Side-chain edits in a nanobody against an HdeA/HdeB family protein

A helical protein surface that mixes charged, polar and hydrophobic side chains poses a chemical problem: a binder must fit its shape while compensating for the water it displaces from polar groups. Here that surface belongs to an HdeA/HdeB family protein, and the binder is a nanobody. All structures are modeled, so every effect on binding is a prediction rather than a measurement.

Target sequence: MKRLIPLLLLLVVPPAFAEEQSAWQQQKCALYADAWSRALETVGPDDINYNFLASNENFIASGCMESAGICPRSNRERDIADLLTMVLMNEGAASTFAPFRC

Starting nanobody: QLQLVETGGGLVKPGGSLRLSCVVSGIEVQLYLMAWVRQAPGKELEWVSSIFSFLGSIYYEDSVKGRFTISTDNAKNTLYLQMSSLKPEDTAVYYCARGLIMTPGSISALDHWGQGTQVTVSS

The two are predicted to dock like this:
Amino acid sequence: MKRLIPLLLLLVVPPAFAEEQSAWQQQKCALYADAWSRALETVGPDDINYNFLASNENFIASGCMESAGICPRSNRERDIADLLTMVLMNEGAASTFAPFRC
Amino acid sequence: QLQLVETGGGLVKPGGSLRLSCVVSGIEVQLYLMAWVRQAPGKELEWVSSIFSFLGSIYYEDSVKGRFTISTDNAKNTLYLQMSSLKPEDTAVYYCARGLIMTPGSISALDHWGQGTQVTVSS
């Protein structure tokens, strides 16, 4: 009986799968960042807590990666959270891509 | 608290015009899908038009296209429906409503409603 230890073939994930996941993630984050910037320009800074601002900017800077959650607490913050969630879902993202959780 | 108050209904002859207004408090109208829905006597609710000002999206039910115009005045936080070339079939109570989901034409997606304003188109 031949004992061939098969040379370890590294099963490389095809670049298309890895690039596709990365490209969609990047597209969702760009949509989020654009909507975030436009929402702030639209409503101005009133009734927005500094932590809400910083958390959103950090989320975007991370490439919209998993977060512990951003809890909207003021009426203005909830309006922005609703808006961003609606914009993302309109473009085909799952609602869970948005970071708004308390 | 979110409140939607419709005004501008009345009696008008066929071919006439009316402008309905919906004054909104508690939210910024430009950040939400806003809709007009009507109910004719003995009929089910019928979606008429929606606007999502943030994205510049405007939608109309086929029978009102070219005759009705939806708009907002964001400074007054007010939604409008300009109705022209009115027909007896347009007789209904007109409601202003807000949606949280981008499904224009979906009445079930509208979560807050005004009390309505009567429009009567008759000779």

Numbering is sequential along each chain and follows no antibody scheme. Every edit is in the binder, whose recognition loops are CDR1, CDR2 and CDR3. Each step edits the reference, meaning the best design so far, and is compared with it. The first reference is the starting nanobody, which cannot be placed reliably on the target.

1. What happens when E28Y exchanges a CDR1 glutamate for tyrosine? Result: E28Y is predicted to improve binding. The nanobody now adopts a defined pose, with its Y28 against target V43 and R76. The ring plausibly offers the valine and the arginine's hydrocarbon stem a packing surface that glutamate lacks. This variant becomes the reference.

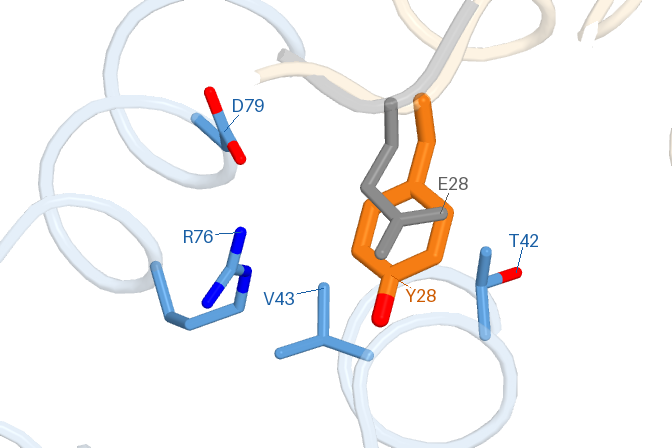
E28Y is shown with target T42, V43, R76 and D79, with the old side chain gray, the new one orange and target residues blue, as in all close-ups. Dashes in these pictures mark polar contacts in a single prediction; only those that persist from model to model count as bonds in the text.

2. How does the design fare with M102R, which puts a positive charge in CDR3? Result: The variant underperforms in silico. Binder M102 rests against target M86 and N90, whereas the arginine variant has no dependable pose. A charged group is probably costly to bury beside the target's methionine. M102 stays.

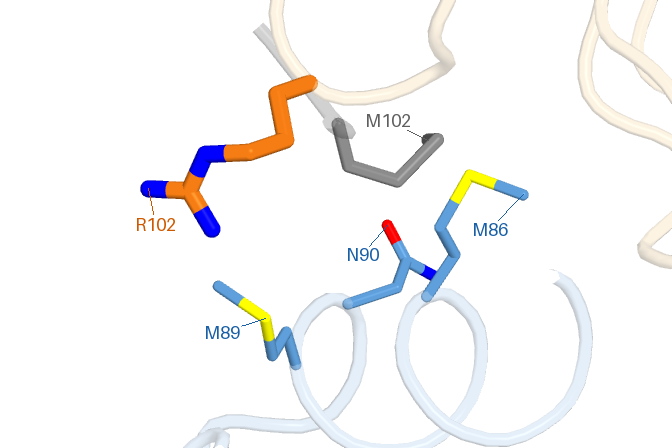
M102R is shown with target M86, M89 and N90.

3. What follows from L33A, which trims a CDR1 leucine to alanine? Result: L33A is expected to reduce affinity greatly. Binder L33 only grazes target M86, yet with alanine the nanobody's placement becomes uncertain. So faint a contact does not explain the loss; the leucine may instead support the shape of the binding loops. L33 is retained.

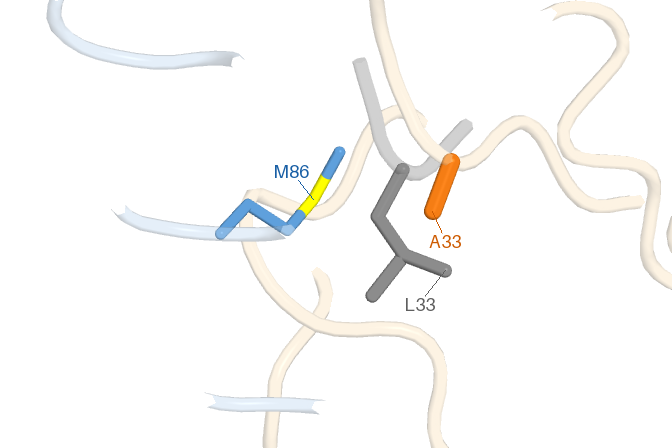
L33A appears with target M86.

4. What is the effect of L55D, an aspartate in place of a CDR2 leucine? Result: This design is predicted to bind worse. Binder L55 lightly brushes target V87 and N90, and the aspartate variant cannot be positioned with confidence. A carboxylate near that valine may lose water without finding a compensating partner. The edit is dropped.

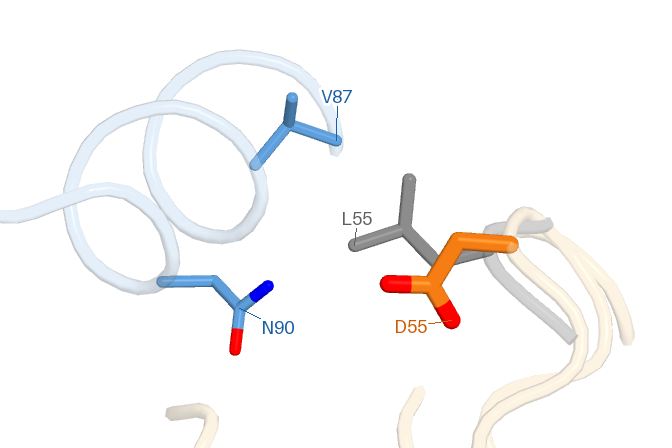
L55D is laid onto the earlier design's pose, with target V87 and N90 drawn.

5. How does M102W, which brings a broad indole ring into CDR3, compare with the reference? Result: M102W is predicted to impair binding. The methionine's packing against target M86 and N90 gives way to an unreliable pose. Since arginine also fares poorly here, the position seems to need a slender shape as well as nonpolar character. The reference still carries only E28Y.

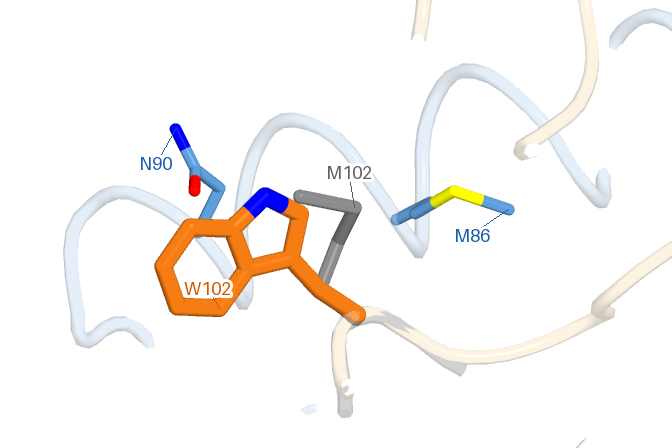
M102W is drawn with target M86 and N90.

6. What does Y28D do by replacing the CDR1 ring with a short acidic side chain? Result: Y28D is expected to enhance affinity. Tyrosine's packing against target V43 and R76 is traded for a salt bridge with target R76 and a backbone hydrogen bond to target D79. Binder L31 leaves target T42 for V43 and D79, and binder F54 gains target A39. The starting glutamate is also acidic, so aspartate's shorter reach probably matters alongside its charge. D28 is carried forward.

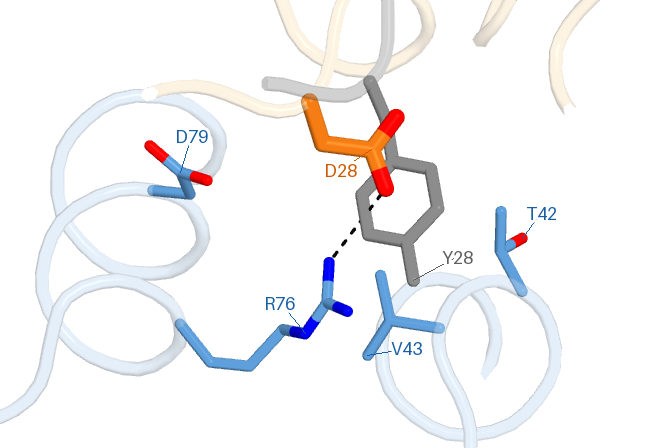
Y28D is shown with target T42, V43, R76 and D79.

7. What comes of F52Y, which adds a hydroxyl to a CDR2 phenylalanine? Result: The variant underperforms in silico by a wide margin. Binder F52 lies against target L83 and M86, but with tyrosine no trustworthy pose emerges. These nonpolar neighbors likely offer the hydroxyl little in return for the water it gives up. F52 stays.

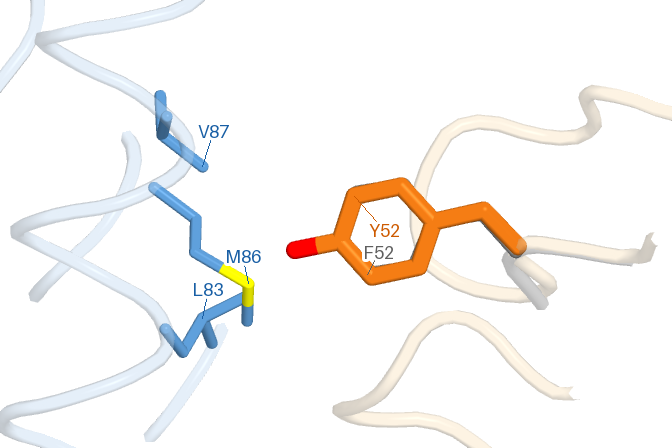
F52Y appears with target L83, M86 and V87.

8. How does the design respond to Y32I, a branched aliphatic residue in place of a CDR1 tyrosine? Result: It is predicted to bind worse. Binder Y32 both packs against and hydrogen-bonds to target D79 and D82, while isoleucine makes no lasting contact. Binder D28 also loses its backbone bond to target D79, and binder L31 its packing there. In CDR3, I101 reaches target M89 and M102 swaps packing for a backbone hydrogen bond to target N90, apparently without making up the difference. Y32 is kept.

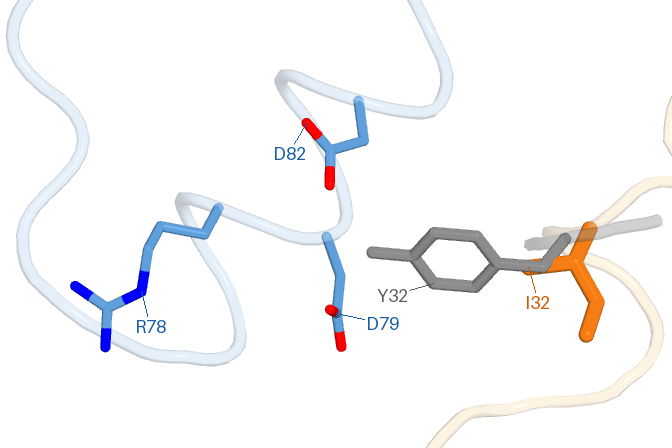
Y32I is drawn with target R78, D79 and D82.

9. What happens when I101S makes a CDR3 position small and polar? Result: I101S is predicted to improve binding greatly. Both side chains only skim target M86, so direct contact does not explain the gain. Elsewhere, binder I27 gains target D79 and binder M102 gains target V87, while binder L31, F52 and F54 lose target L83, M86 and V87, respectively. Serine may let the loops settle differently. The reference now carries D28 and S101.

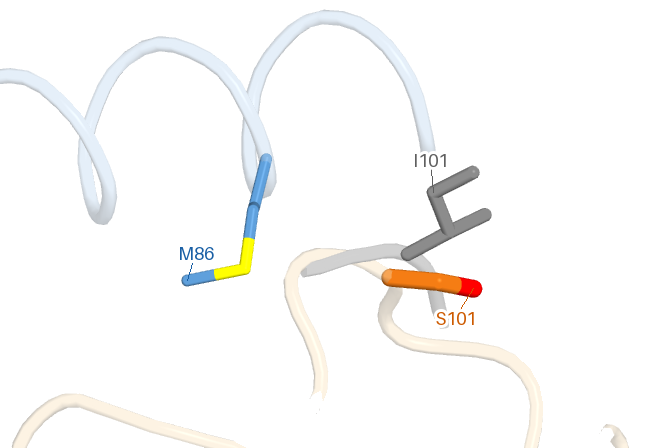
I101S is shown with target M86.

10. What is the effect of Q30S, which shortens a polar CDR1 side chain? Result: The edit is expected to reduce affinity. Binder Q30 leans on target T42, whereas serine has no persistent contact with the target. It is probably too short to span the gap. Q30 remains.

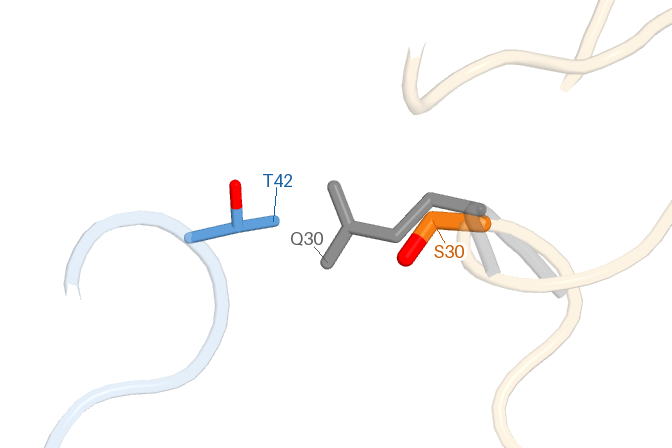
Q30S appears with target T42.

11. How does Y32Q fare, with an amide replacing the CDR1 phenol? Result: The variant is predicted to bind far worse. In the reference, binder Y32 hydrogen-bonds to target D79 and D82 and packs against them and target M86; with glutamine, the pose is uncertain. Glutamine can donate hydrogen bonds and isoleucine can pack, but tyrosine seems to suit this spot by doing both from a rigid ring. The reference is unchanged.

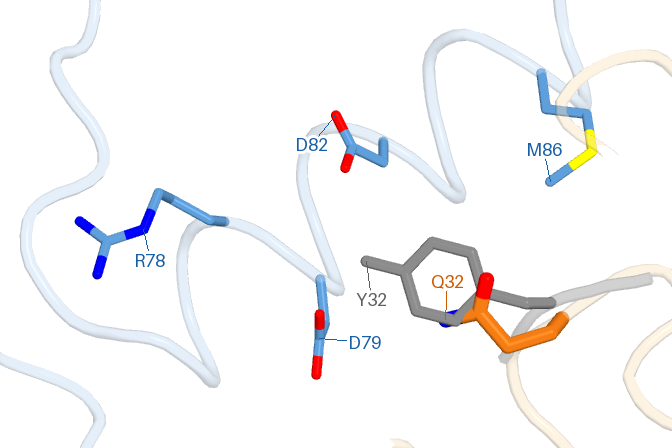
Y32Q is drawn with target R78, D79, D82 and M86.

12. What follows from D28F, which puts phenylalanine at this CDR1 position? Result: D28F underperforms in silico. Binder D28 now shows its backbone hydrogen bond to target D79 without the earlier salt bridge, and phenylalanine replaces that bond with packing against target V43 and R76. Binder I27 loses target D79, binder L31 shifts from target V43 and D79 to T42 and L83, and binder F52 regains target M86. This partly reverses step 6, suggesting that a ring here draws CDR1 away from target D79. D28 stays.

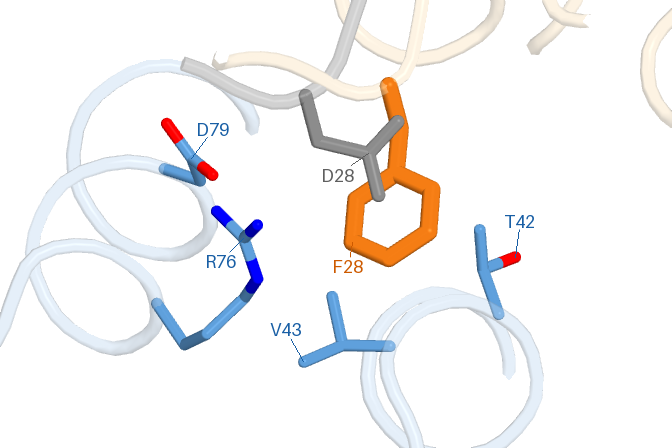
D28F is shown with target T42, V43, R76 and D79.

13. What does M102W do now that its CDR3 neighbor is S101? Result: It is predicted to impair binding severely. Methionine spans target M86, V87 and N90, while tryptophan engages only N90, through packing and a hydrogen bond. Binder I27 also loses target D79, and the contacts shed in step 9 return. The new bond apparently cannot repay the lost hydrophobic coverage, and M102 is kept.

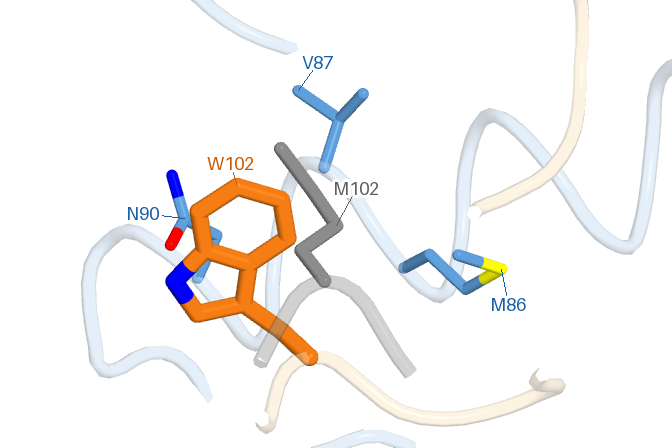
M102W appears with target M86, V87 and N90.

14. How does L55W, a much larger side chain in CDR2, compare with the reference? Result: Predicted binding is about the same. Leucine now makes only glancing contact with target R38, while tryptophan settles against target V87. The added packing may be offset by the cost of accommodating the indole. The edit is not adopted.

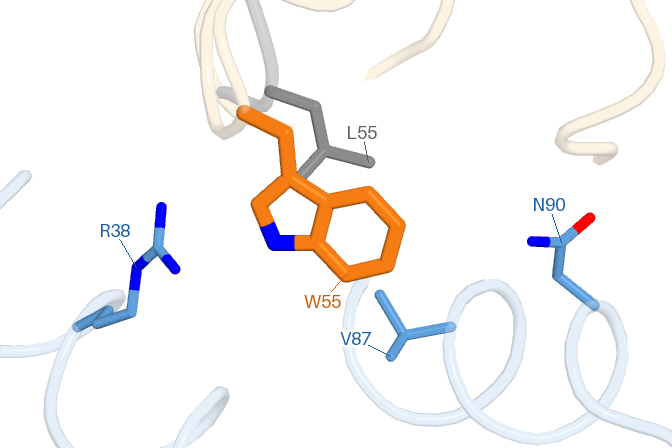
L55W is drawn with target R38, V87 and N90.

15. What comes of L55F, a phenyl ring at the same CDR2 position? Result: This variant outperforms the reference in silico. In place of leucine's faint contact with target R38, phenylalanine packs against target V87, and binder F54 gains target T42. Taken with the aspartate and tryptophan variants, this suggests a preference for a nonpolar ring of moderate size. F55 joins D28 and S101 in the reference.

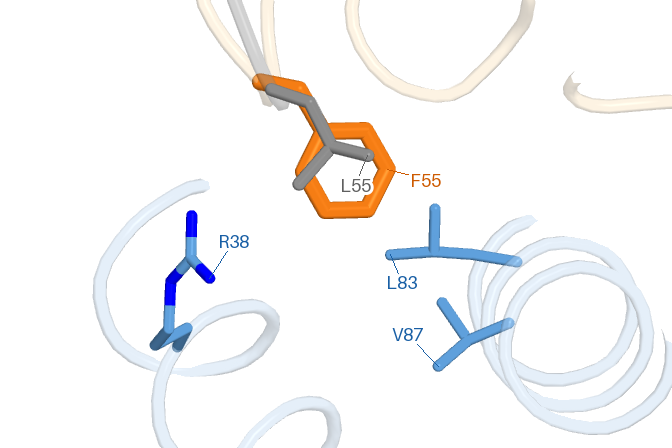
L55F is shown with target R38, L83 and V87.

16. What happens when T103V swaps a hydroxyl for a methyl group in CDR3? Result: Affinity is expected to stay about level. Threonine has no consistent target contact, and valine merely brushes target N90. The position probably lies too near the rim for this swap to matter. T103 remains.

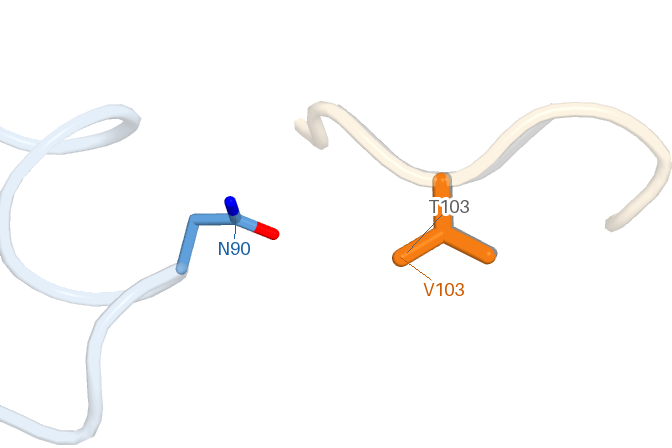
T103V appears with target N90.

17. How does the CDR2 edit F52Y fare with S101 and F55 in place? Result: It is expected to reduce affinity. Either ring packs against target L83, while binder L100 moves from target D82 to M86. A defined pose survives, unlike in step 7, but the hydroxyl again seems ill suited to its nonpolar surroundings. F52 is retained.

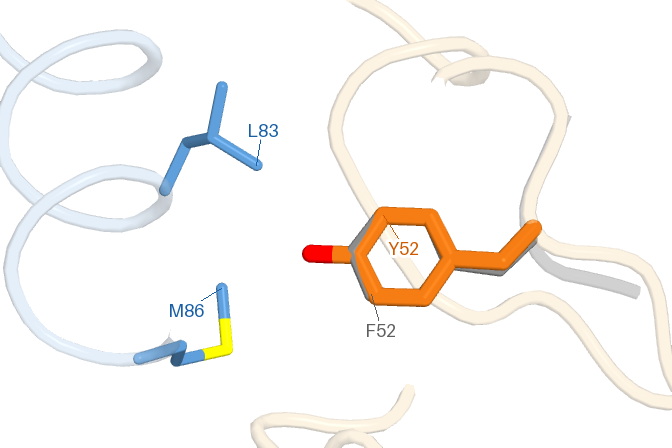
F52Y is drawn with target L83 and M86.

18. What is the effect of I27L, which moves the branch point of a CDR1 side chain? Result: The two designs perform about equally in silico. Isoleucine is only marginally in contact with target D79 in this reference, and so is leucine, which probably leaves little for the change in shape to affect. I27 stays.

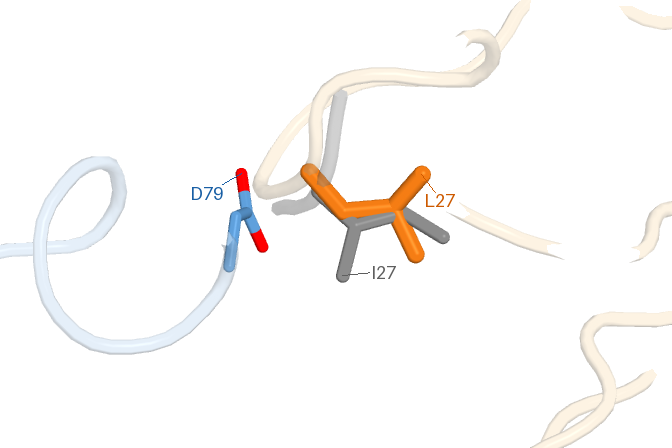
I27L is shown with target D79.

The best design overall is the one from step 15. It differs from the start by E28D, L55F and I101S, has a confidently modeled interface, and is predicted to bind far better.

Final sequence: QLQLVETGGGLVKPGGSLRLSCVVSGIDVQLYLMAWVRQAPGKELEWVSSIFSFFGSIYYEDSVKGRFTISTDNAKNTLYLQMSSLKPEDTAVYYCARGLSMTPGSISALDHWGQGTQVTVSS

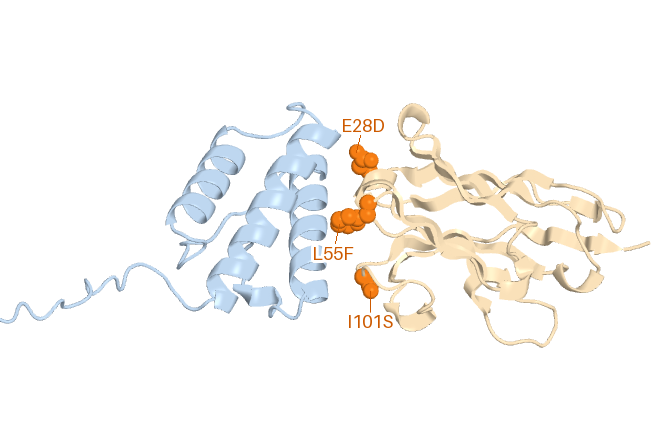
The whole final complex is shown with the target pale blue, the binder pale orange and the side chains that differ from the start as orange spheres.

Against this target, the predictions favor a binder that meets the acidic residues with hydrogen bonds and covers the neighboring hydrophobic ones with well-sized nonpolar side chains. In CDR1, that means tyrosine at 32 for target D79, D82 and M86, and aspartate at 28, with its backbone bond to target D79. Binder Q30 supplies the reach to target T42, and binder L31 packs against target V43 and D79.

In CDR2, the favored pattern is phenylalanine at 52 for target L83, at 54 for target R38, A39, T42 and L83, and at 55 for target V87. In CDR3, flexible M102 covers target M86, V87 and N90, binder L100 rests on target D82, and serine is preferred to isoleucine at 101. Binder L31, F54 and L100 are never varied, so their roles rest on modeled contacts alone.

The predictions argue against giving the binder a hydroxyl on the ring at 52, aspartate at 55, arginine or tryptophan at 102, or glutamate or a ring in place of D28. They also disfavor replacing its Y32 or shortening its Q30 or L33, even though that leucine hardly meets the target.